# Nanobody design review: CCR4-NOT transcription complex subunit 9

The nanobody covers a largely helical surface of CCR4-NOT transcription complex subunit 9, where a hydrophobic patch is bordered by polar and charged side chains. All structures and outcomes described here are computed predictions, plausible but untested by experiment.

Target sequence: MLWRYCSVWHHTRKPGALVKTDEQEVINFLLTTEIIPLCLRIMESGSELSKTVATFILQKILLDDTGLAYICQTYERFSHVAMILGKMVLQLSKEPSARLLKHVVRCYLRLSDNPRAREALRQCLPDQLKDTTFNQVLKDDTTTKRWLQQLVKNLQEGQVTDPRGIPLPPQ

Starting nanobody: QLQLVESGGGLVQAGGSMRLSCAASGFIALYPVGWHRQAPGKQRELVAKIIGDITYYDDSVKGRFTISRDNTKNTVYLQMNSLKVEDTAVYYCAARLSFEGETEEYWGQGTQVTVSS

Structure prediction before any mutation:
């Protein structure tokens, strides 16, 4: 299923309801097979290509509303994902990979759509995504640059400070 | 780098059974894995392939061979039953992953299977 998902999803995606039905069946299968822990292990210690594939699978789970809800449902699931993504950002700062970074950024951006995850990310988003660390590797990648800008904007919006200048949760 | 090591080959009488193992040095769960064989004087051919939970078999081995995977042991197996003399070959395990125009491909060193009549 994993190879089929990776190959079929990218090369055979077709417009229409049948493609959407097949996509949902794949997402449901991925959620029921406990693939998320396997992807996280590969993202931590695999080859660059296998890390990219595992991160892409996680990205597709997160892009689905049911998948995002599942990962953000408990602190344990969210914090494990956030920890692994953070480790990957640190590794990417030392050995850059534009395609792996693209998928990592998209995962963070999607996580920021969930209010609880967004609040946690205000505290734990790696500084390397907010400074100039990745400027060179992203110089020709306008899509990933735009996703990073939106991510930072999402984390800044809705913050409420009391009159003493202390940030408060948006809720 | 993923390293693959085949084992379990040897000599067997026609009609017999044998199980090949392909042990991986790292997580192989994302990789499509195939068994290939090369008989003397012939080109290497795909015998069986496993991709997630989907299997493929060459017509010459359907019903006799079974490919399976144990991700907890990072091992892929080929169970070979009802062996025929024409199954004699060096059997190779291969793992191949393609994504976004890039491919990683790893091969084992091979294990000899000899079927005597």
């Amino acid at each position: 299923m994993l190879w089929r998902y990776c190959s079929v999803w990218h090369h055979t995606r077709k417009p229409g309801a049948l493609v959407k039905t097949d996509e949902q069946e794949v997402i449901n299968f991925l959620l029921t097979t406990e693939i998320i822990p396997l992807c996280l292990r590969i993202m931590e210690s695999g080859s660059e290509l296998s890390k990219t594939v595992a991160t892409f699978i996680l990205q597709k789970i997160l892009l689905d509303d049911t998948g995002l809800a599942y990962i953000c449902q408990t602190y344990e699931r969210f914090s494990h994902v956030a920890m692994i993504l953070g480790k990957m950002v640190l590794q990417l700062s030392k050995e850059p990979s534009a395609r792996l970074l693209k998928h990592v950024v998209r995962c963070y951006l999607r996580l920021s759509d969930n209010p609880r995850a967004r609040e946690a990310l205000r505290q734990c988003l790696p500084d390397q995504l907010k400074d100039t660390t990745f400027n060179q590797v992203l110089k020709d990648d306008t899509t990933t640059k735009r996703w990073l800008q939106q991510l930072v904007k999402n984390l800044q919006e809705g913050q409420v400070t009391d009159p003493r200048g202390i940030p408060l949760p948006p809720q | 780098q993923l390293q693959l090591v085949e084992s379990g080959g040897g000599l067997v009488q026609a009609g017999g059974s044998m199980r090949l193992s392909c042990a991986a040095s790292g997580f192989i769960a994302l990789y499509p894995v195939g068994w290939h064989r090369q008989a003397p004087g012939k080109q290497r051919e795909l015998v069986a392939k496993i991709i997630g939970d989907i299997t493929y078999y060459d017509d010459s081995v359907k019903g006799r061979f079974t490919i399976s995977r144990d991700n907890t042991k990072n091992t892929v197996y080929l169970q070979m039953n009802s062996l025929k003399v024409e199954d004699t070959a060096v059997y190779y395990c291969a793992a191949r992953l393609s994504f976004e125009g890039e491919t990683e491909e790893y091969w084992g060193q091979g294990t000899q299977v000899t079927v005597s009549s």

Numbering runs sequentially along each chain and follows no antibody scheme. At the start, the binder's CDR1 loop lies over target Leu38, Arg41, Ile42, Ser50 and Ala54. Its CDR3 loop covers target Leu49, Val53 and Phe56, and reaches target Ser47, Arg99 and His103 with glutamates. This design is the first running best.

## 1. Leu30 to Gly

Binder Leu30, in CDR1, rests against target Ile42 and Ala54. With Gly in its place, the modelled interaction gets much weaker, and no reliable binding pose emerges. Glycine probably leaves the hydrophobic patch uncovered and may also loosen the loop. Leu30 stays.

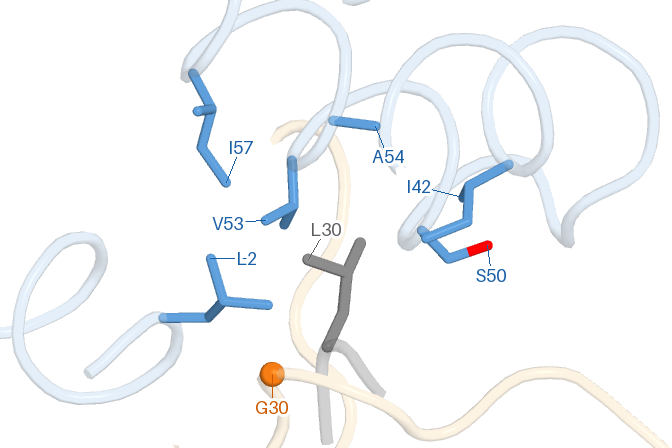
Leu30 to Gly is laid onto the earlier pose, with the old side chain in gray, the new residue in orange and target residues, including Ile42 and Ala54, in blue. These views use one predicted model apiece and draw its polar contacts as dashes; only those that persist from model to model count as bonds in the text.

## 2. Ile51 to Phe and Leu97 to Asn

Binder Ile51 in CDR2 has no consistent target contact, while Leu97 in CDR3 sits against target Leu49, Ser50 and Val53. The double mutant has a far weaker modelled interaction and is dropped. Its placement is uncertain. A polar amide on a mostly nonpolar surface is a plausible cause, although Phe51 could also contribute.

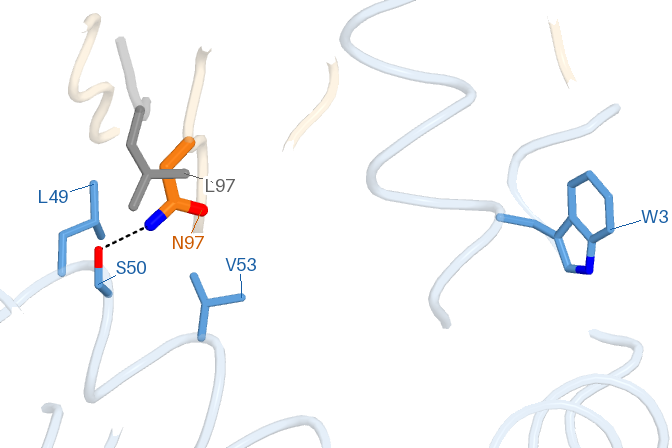
Leu97 to Asn is shown with target Trp3, Leu49, Ser50 and Val53.

## 3. Phe99 to Tyr

This substitution adds a hydroxyl to the CDR3 ring that contacts target Thr52, Val53 and Phe56. The modelled interaction weakens, so Phe99 is retained.

In a shifted pose, Tyr99 trades target Phe56 for Leu49 and hydrogen-bonds to target His103. Binder Glu100 loses its own bond to that histidine, and binder Glu102 loses its packing against target Arg99. The hydroxyl seems to displace an existing interaction.

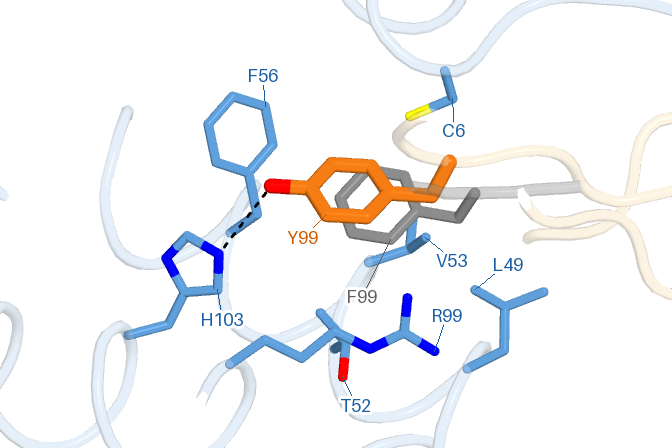
Phe99 to Tyr is shown among target Leu49, Thr52, Val53, Phe56 and His103.

## 4. Phe27 to Ile and Phe99 to Ile

Binder Phe27 in CDR1 lies against target Arg41 and Ile42, and binder Phe99 against target Thr52, Val53 and Phe56. Replacing both rings makes the modelled interaction much weaker, and the starting design stands. The mutant has no dependable pose. The shorter, branched isoleucine may cover the surface poorly, but the two effects cannot be separated.

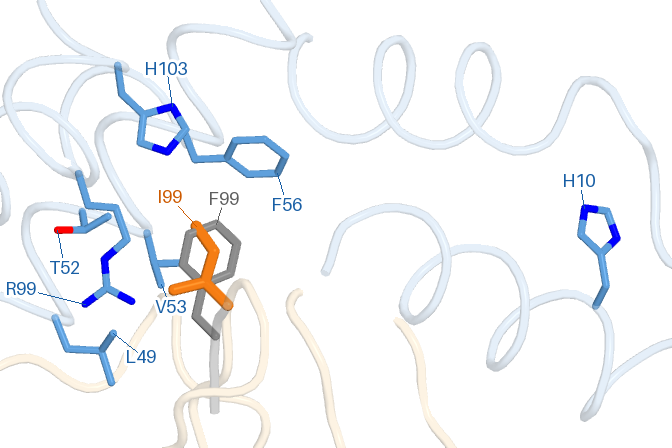
Phe99 to Ile appears beside target Thr52, Val53 and Phe56.

## 5. Gly52 to Arg

Binder Gly52, in CDR2, makes no lasting contact with the target. With Arg here, the modelled interaction is essentially unchanged, and the substitution is not carried forward. The pose moves and Arg52 hydrogen-bonds to target Thr33, a gain perhaps offset by the cost of ordering a long, flexible side chain.

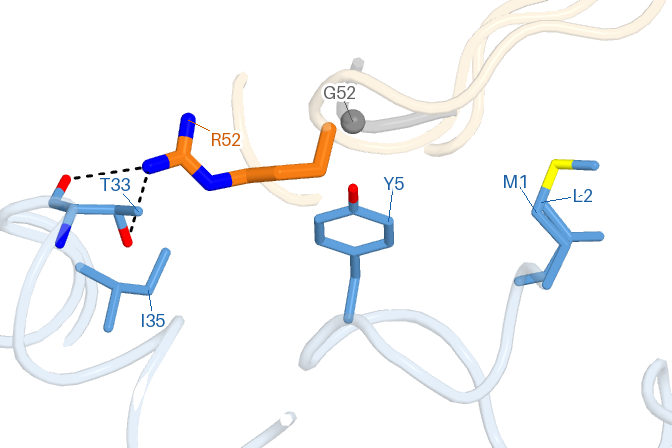
Gly52 to Arg is shown with target Met1, Tyr5, Thr33 and Ile35.

## 6. Phe27 to Glu and Ile54 to Ser

Binder Phe27 leans on target Arg41 and Ile42, whereas binder Ile54 in CDR2 has no regular partner. The modelled interaction gets stronger, and both substitutions enter the running best.

The pose adjusts, with Glu27 forming a salt bridge to target Arg41 while lying along target Leu38 and Ile42. Glutamate plausibly suits this spot because its methylenes meet the nonpolar residues and its carboxylate meets the charge. Ser54 finds no steady partner either, but an indirect contribution remains possible.

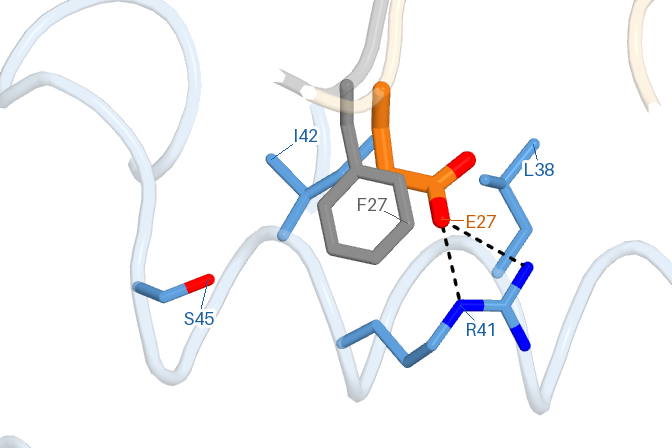
Phe27 to Glu is shown with target Leu38, Arg41, Ile42 and Ser45.

## 7. Ser98 to Lys and Phe99 to Trp

In CDR3, binder Ser98 only grazes target Cys6 and Ser7, and binder Phe99 covers target Thr52, Val53 and Phe56. Enlarging both weakens the modelled interaction sharply, and neither is kept. No trustworthy pose results. The indole may be too bulky for the site, or the lysine may be unwelcome near an already basic surface.

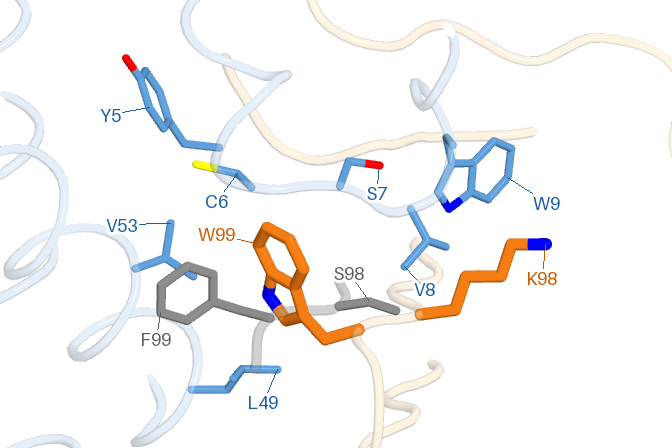
Ser98 to Lys and Phe99 to Trp are laid onto the earlier pose near target Cys6, Ser7, Leu49 and Val53.

## 8. Asp53 to Gly and Glu102 to Leu

Binder Asp53 in CDR2 brushes target Met1, and binder Glu102 in CDR3 lies against target Arg99. The pair strengthens the modelled interaction, making this mutant the running best.

Leu102 keeps the contact with target Arg99 and adds target Leu49, while binder Glu100 gains a salt bridge to target Lys102. Gly53 has no stable contact. Wider hydrophobic coverage is a reasonable explanation, though neither substitution is tested alone.

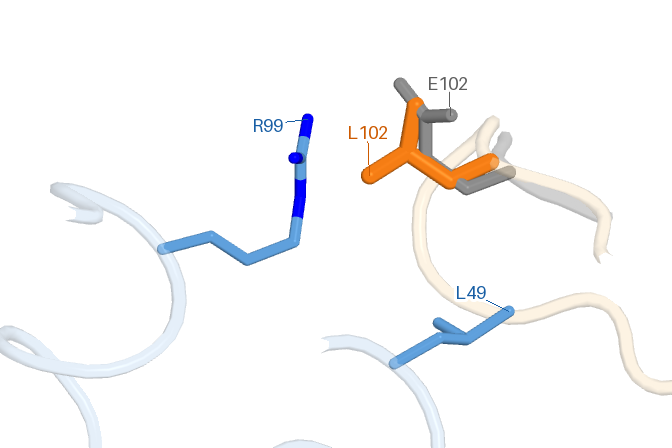
Glu102 to Leu appears with target Leu49 and Arg99.

## 9. Pro32 to Val and Glu104 to His

Binder Pro32 in CDR1 sits against target Trp3. Binder Glu104 in CDR3 hydrogen-bonds to target Ser47 and contacts target Leu49. A much weaker modelled interaction follows, leaving the running best as it is. The mutant cannot be placed reliably. Histidine may fail to reproduce the glutamate's hydrogen bond, or the branched valine may fit CDR1 poorly.

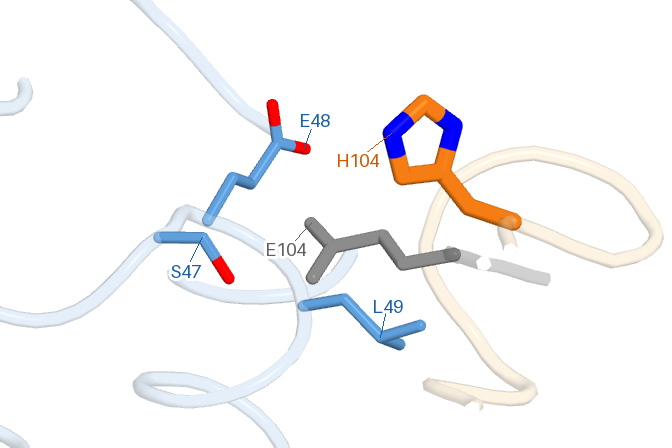
Glu104 to His is laid onto the earlier pose beside target Ser47, Glu48 and Leu49.

## 10. Tyr31 to Leu and Leu97 to Tyr

Binder Tyr31 in CDR1 skims target Ser47 and Ser50, while binder Leu97 now nestles against target Trp3, Leu49 and Val53. The modelled interaction becomes far weaker, and the mutant is set aside without a convincing pose. Tyr97 may be too large and polar for this spot. That would fit a preference for leucine, as would mutant 2, but both mutants carry a second substitution.

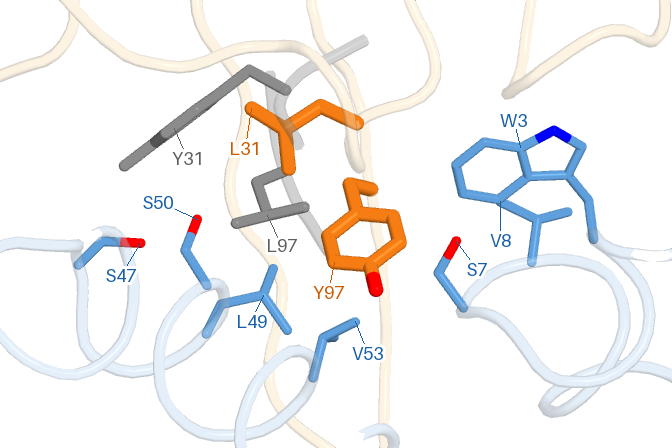
Tyr31 to Leu and Leu97 to Tyr are shown with target Trp3, Ser47, Leu49, Ser50 and Val53.

## 11. Leu30 to Ile and Phe99 to Ile

Binder Leu30 now contacts target Trp3, Ile42, Ala54 and Ile57, and binder Phe99 still meets target Thr52, Val53 and Phe56. With isoleucine at both positions, the modelled interaction weakens greatly, so both original residues stay. The pose is unresolved. Since both sites remain hydrophobic, shape probably matters. Ile99 is shared with mutant 4 and could explain the loss alone, leaving the effect of Ile30 unknown.

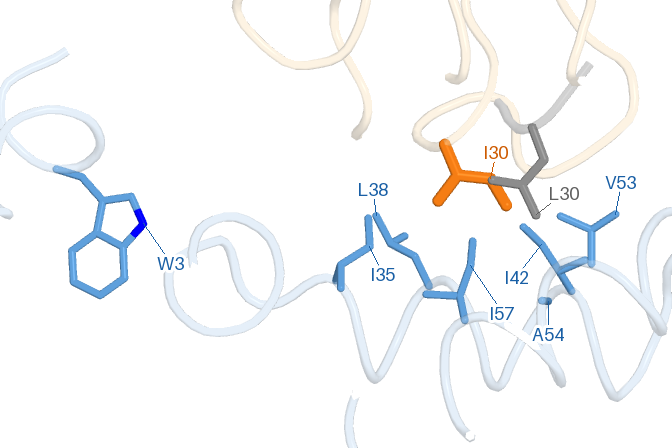
Leu30 to Ile is shown among target Trp3, Ile42, Ala54 and Ile57.

## 12. Ile51 to Tyr and Phe99 to Tyr

In the running best, binder Ile51 touches target Met1, and binder Phe99 occupies its site on target Thr52, Val53 and Phe56. The two tyrosines give a weaker modelled interaction and are not adopted.

The pose changes, leaving Tyr51 only glancing contacts with target Trp3 and Ser7. Tyr99 keeps the old ring's partners, adds target Leu49 and Arg99, and bonds to target His103. Binder Glu100 again loses that histidine, and binder Leu102 loses target Leu49. As in mutant 3, Tyr99 appears to gain contacts at its neighbours' expense.

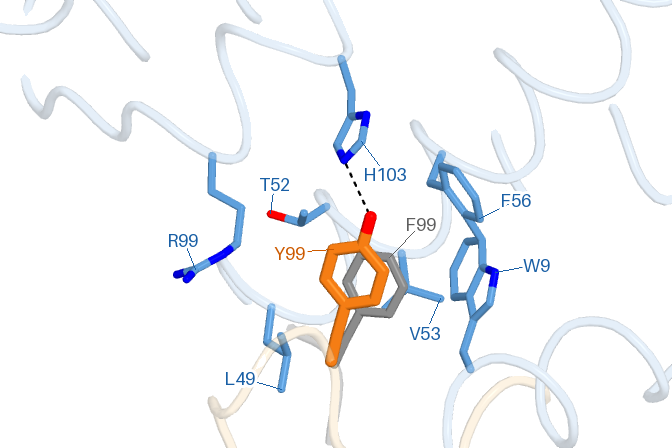
Phe99 to Tyr appears with target Leu49, Phe56, Arg99 and His103.

## 13. Glu27 to Phe and Ser54 to Ile

These substitutions restore two starting residues. Binder Glu27 pairs with target Arg41 and touches target Ile42, while binder Ser54 has no persistent contact. The modelled interaction gets weaker, so Glu27 and Ser54 remain.

In an altered pose, Phe27 meets target Leu38 and Ile42, and Ile54 just reaches target Arg4. The missing salt bridge is the likeliest cost, in agreement with mutant 6.

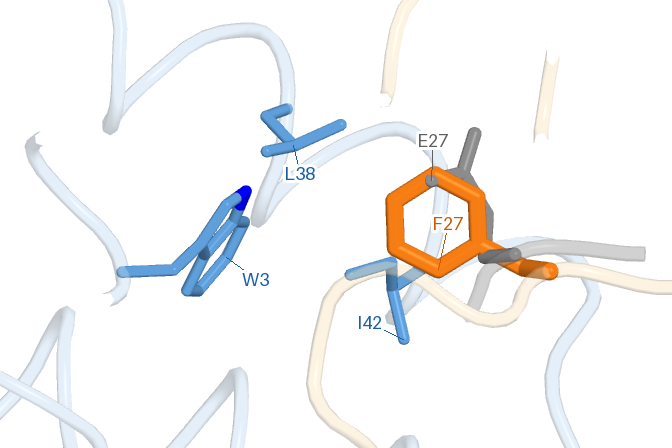
Glu27 to Phe is shown near target Trp3, Leu38 and Ile42, with the old binder laid onto the new pose.

## 14. Pro32 to Asp

Binder Pro32, which rests on target Trp3, is the only residue replaced. The modelled interaction gets much stronger, and Asp32 joins the running best.

Asp32 forms a salt bridge with target Arg4, and the pose shifts. Binder Glu27 gains target Leu38, binder Phe99 gains target Met1, and binder Leu30 exchanges target Trp3 for Tyr5. Binder Glu100 gives up its bridge to target Lys102. The new charge pair probably drives the gain, helped by repacking around the start of the target chain.

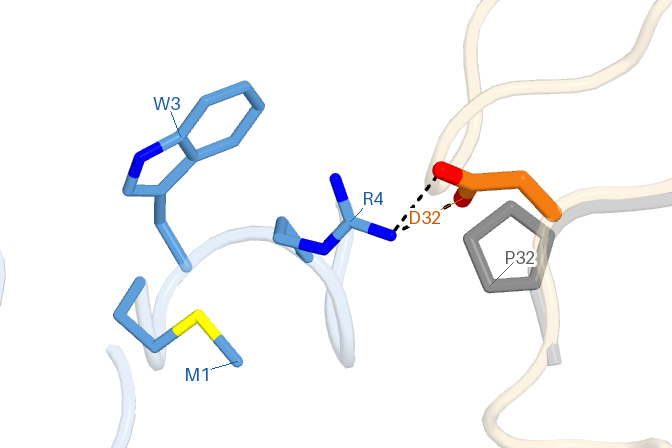
Pro32 to Asp is shown with target Met1, Trp3 and Arg4.

## 15. Glu27 to Phe

Binder Glu27, which bridges to target Arg41 and lies along target Leu38 and Ile42, is now changed on its own. The result is a far weaker modelled interaction, and the glutamate is kept.

Phe27 preserves the nonpolar contacts but cannot form the salt bridge. Binder Leu30 also loses target Ala54 and Ile57 while picking up Ser50. This mutant isolates position 27 and suggests that glutamate both pairs with the arginine and helps seat CDR1.

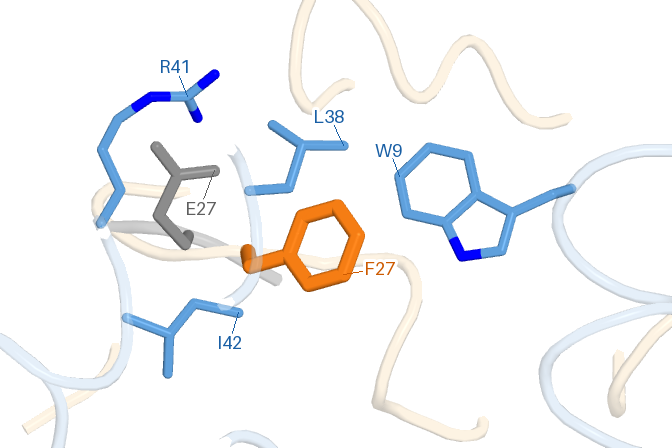
Glu27 to Phe appears beside target Trp9, Leu38, Arg41 and Ile42.

## 16. Tyr31 to Asp and Asp32 to Thr

This pair moves the CDR1 aspartate back by one position. Binder Tyr31 lightly touches target Ser47 and Ser50, and binder Asp32 pairs with target Arg4. The modelled interaction is much weaker, and the running best holds.

Neither new residue engages the target consistently. The pose moves, and binder Glu27 loses target Leu38, Arg41 and Ile42. New contacts from binder Leu97 and Phe99 to target Trp3, and from Phe99 to target Cys6, do not compensate. The charge seems to need precise placement, although losing Tyr31 may also matter.

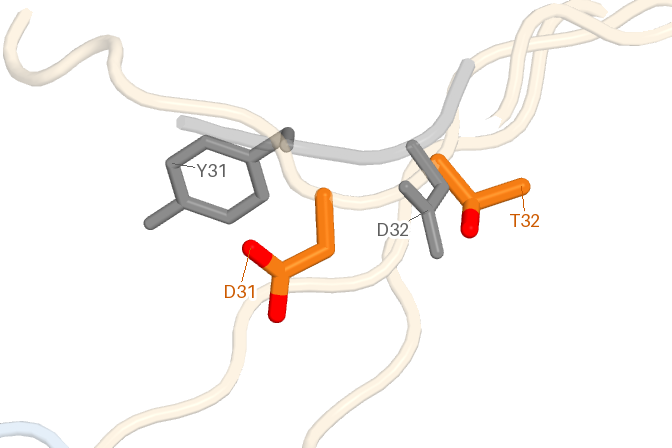
Tyr31 to Asp and Asp32 to Thr are shown with the old binder laid onto the new pose and no target residue near enough to draw.

## What this target wants from a binder

The best design overall is mutant 14, which carries Phe27 to Glu, Pro32 to Asp, Asp53 to Gly, Ile54 to Ser and Glu102 to Leu. Its modelled interaction is much stronger than that of the starting design, and its interface is predicted with confidence.

Final nanobody: QLQLVESGGGLVQAGGSMRLSCAASGEIALYDVGWHRQAPGKQRELVAKIIGGSTYYDDSVKGRFTISRDNTKNTVYLQMNSLKVEDTAVYYCAARLSFEGLTEEYWGQGTQVTVSS

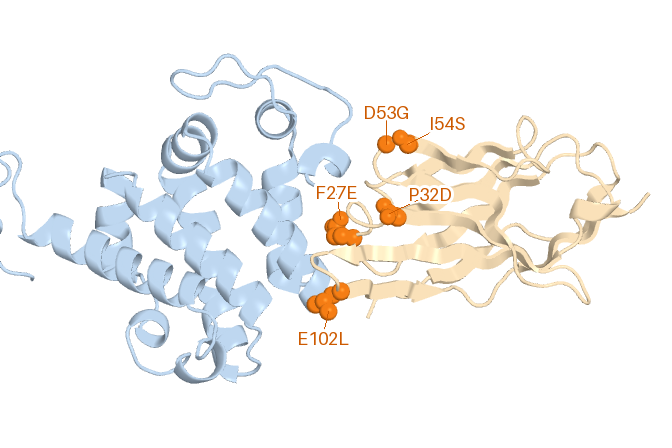
The whole final complex shows the target in pale blue and the binder in pale orange, with side chains that differ from the start as orange spheres.

The predictions favor a closely fitted hydrophobic centre. Binder Leu30 covers target Tyr5, Ile42, Val53, Ala54 and Ile57, binder Leu97 covers target Leu49, Ser50 and Val53, and binder Phe99 covers target Met1, Thr52, Val53 and Phe56. Binder Leu102 appears to extend this centre, though its benefit is not separated from that of Gly53.

Around the centre, they favor acidic side chains facing the target's arginines: binder Glu27 with Arg41, Asp32 with Arg4 and Glu100 with Arg99. Single substitutions support the first two. The case for Glu100, which also bonds to target His103, and for binder Glu104 at target Ser47 rests mainly on modelled contacts.

The predictions argue against glycine at binder position 30, tyrosine at 99, and removing the acids at 27 and 32. Ile or Trp at 99, Asn or Tyr at 97, Ile at 30 and His at 104 also look unfavorable, although each is seen only alongside another substitution.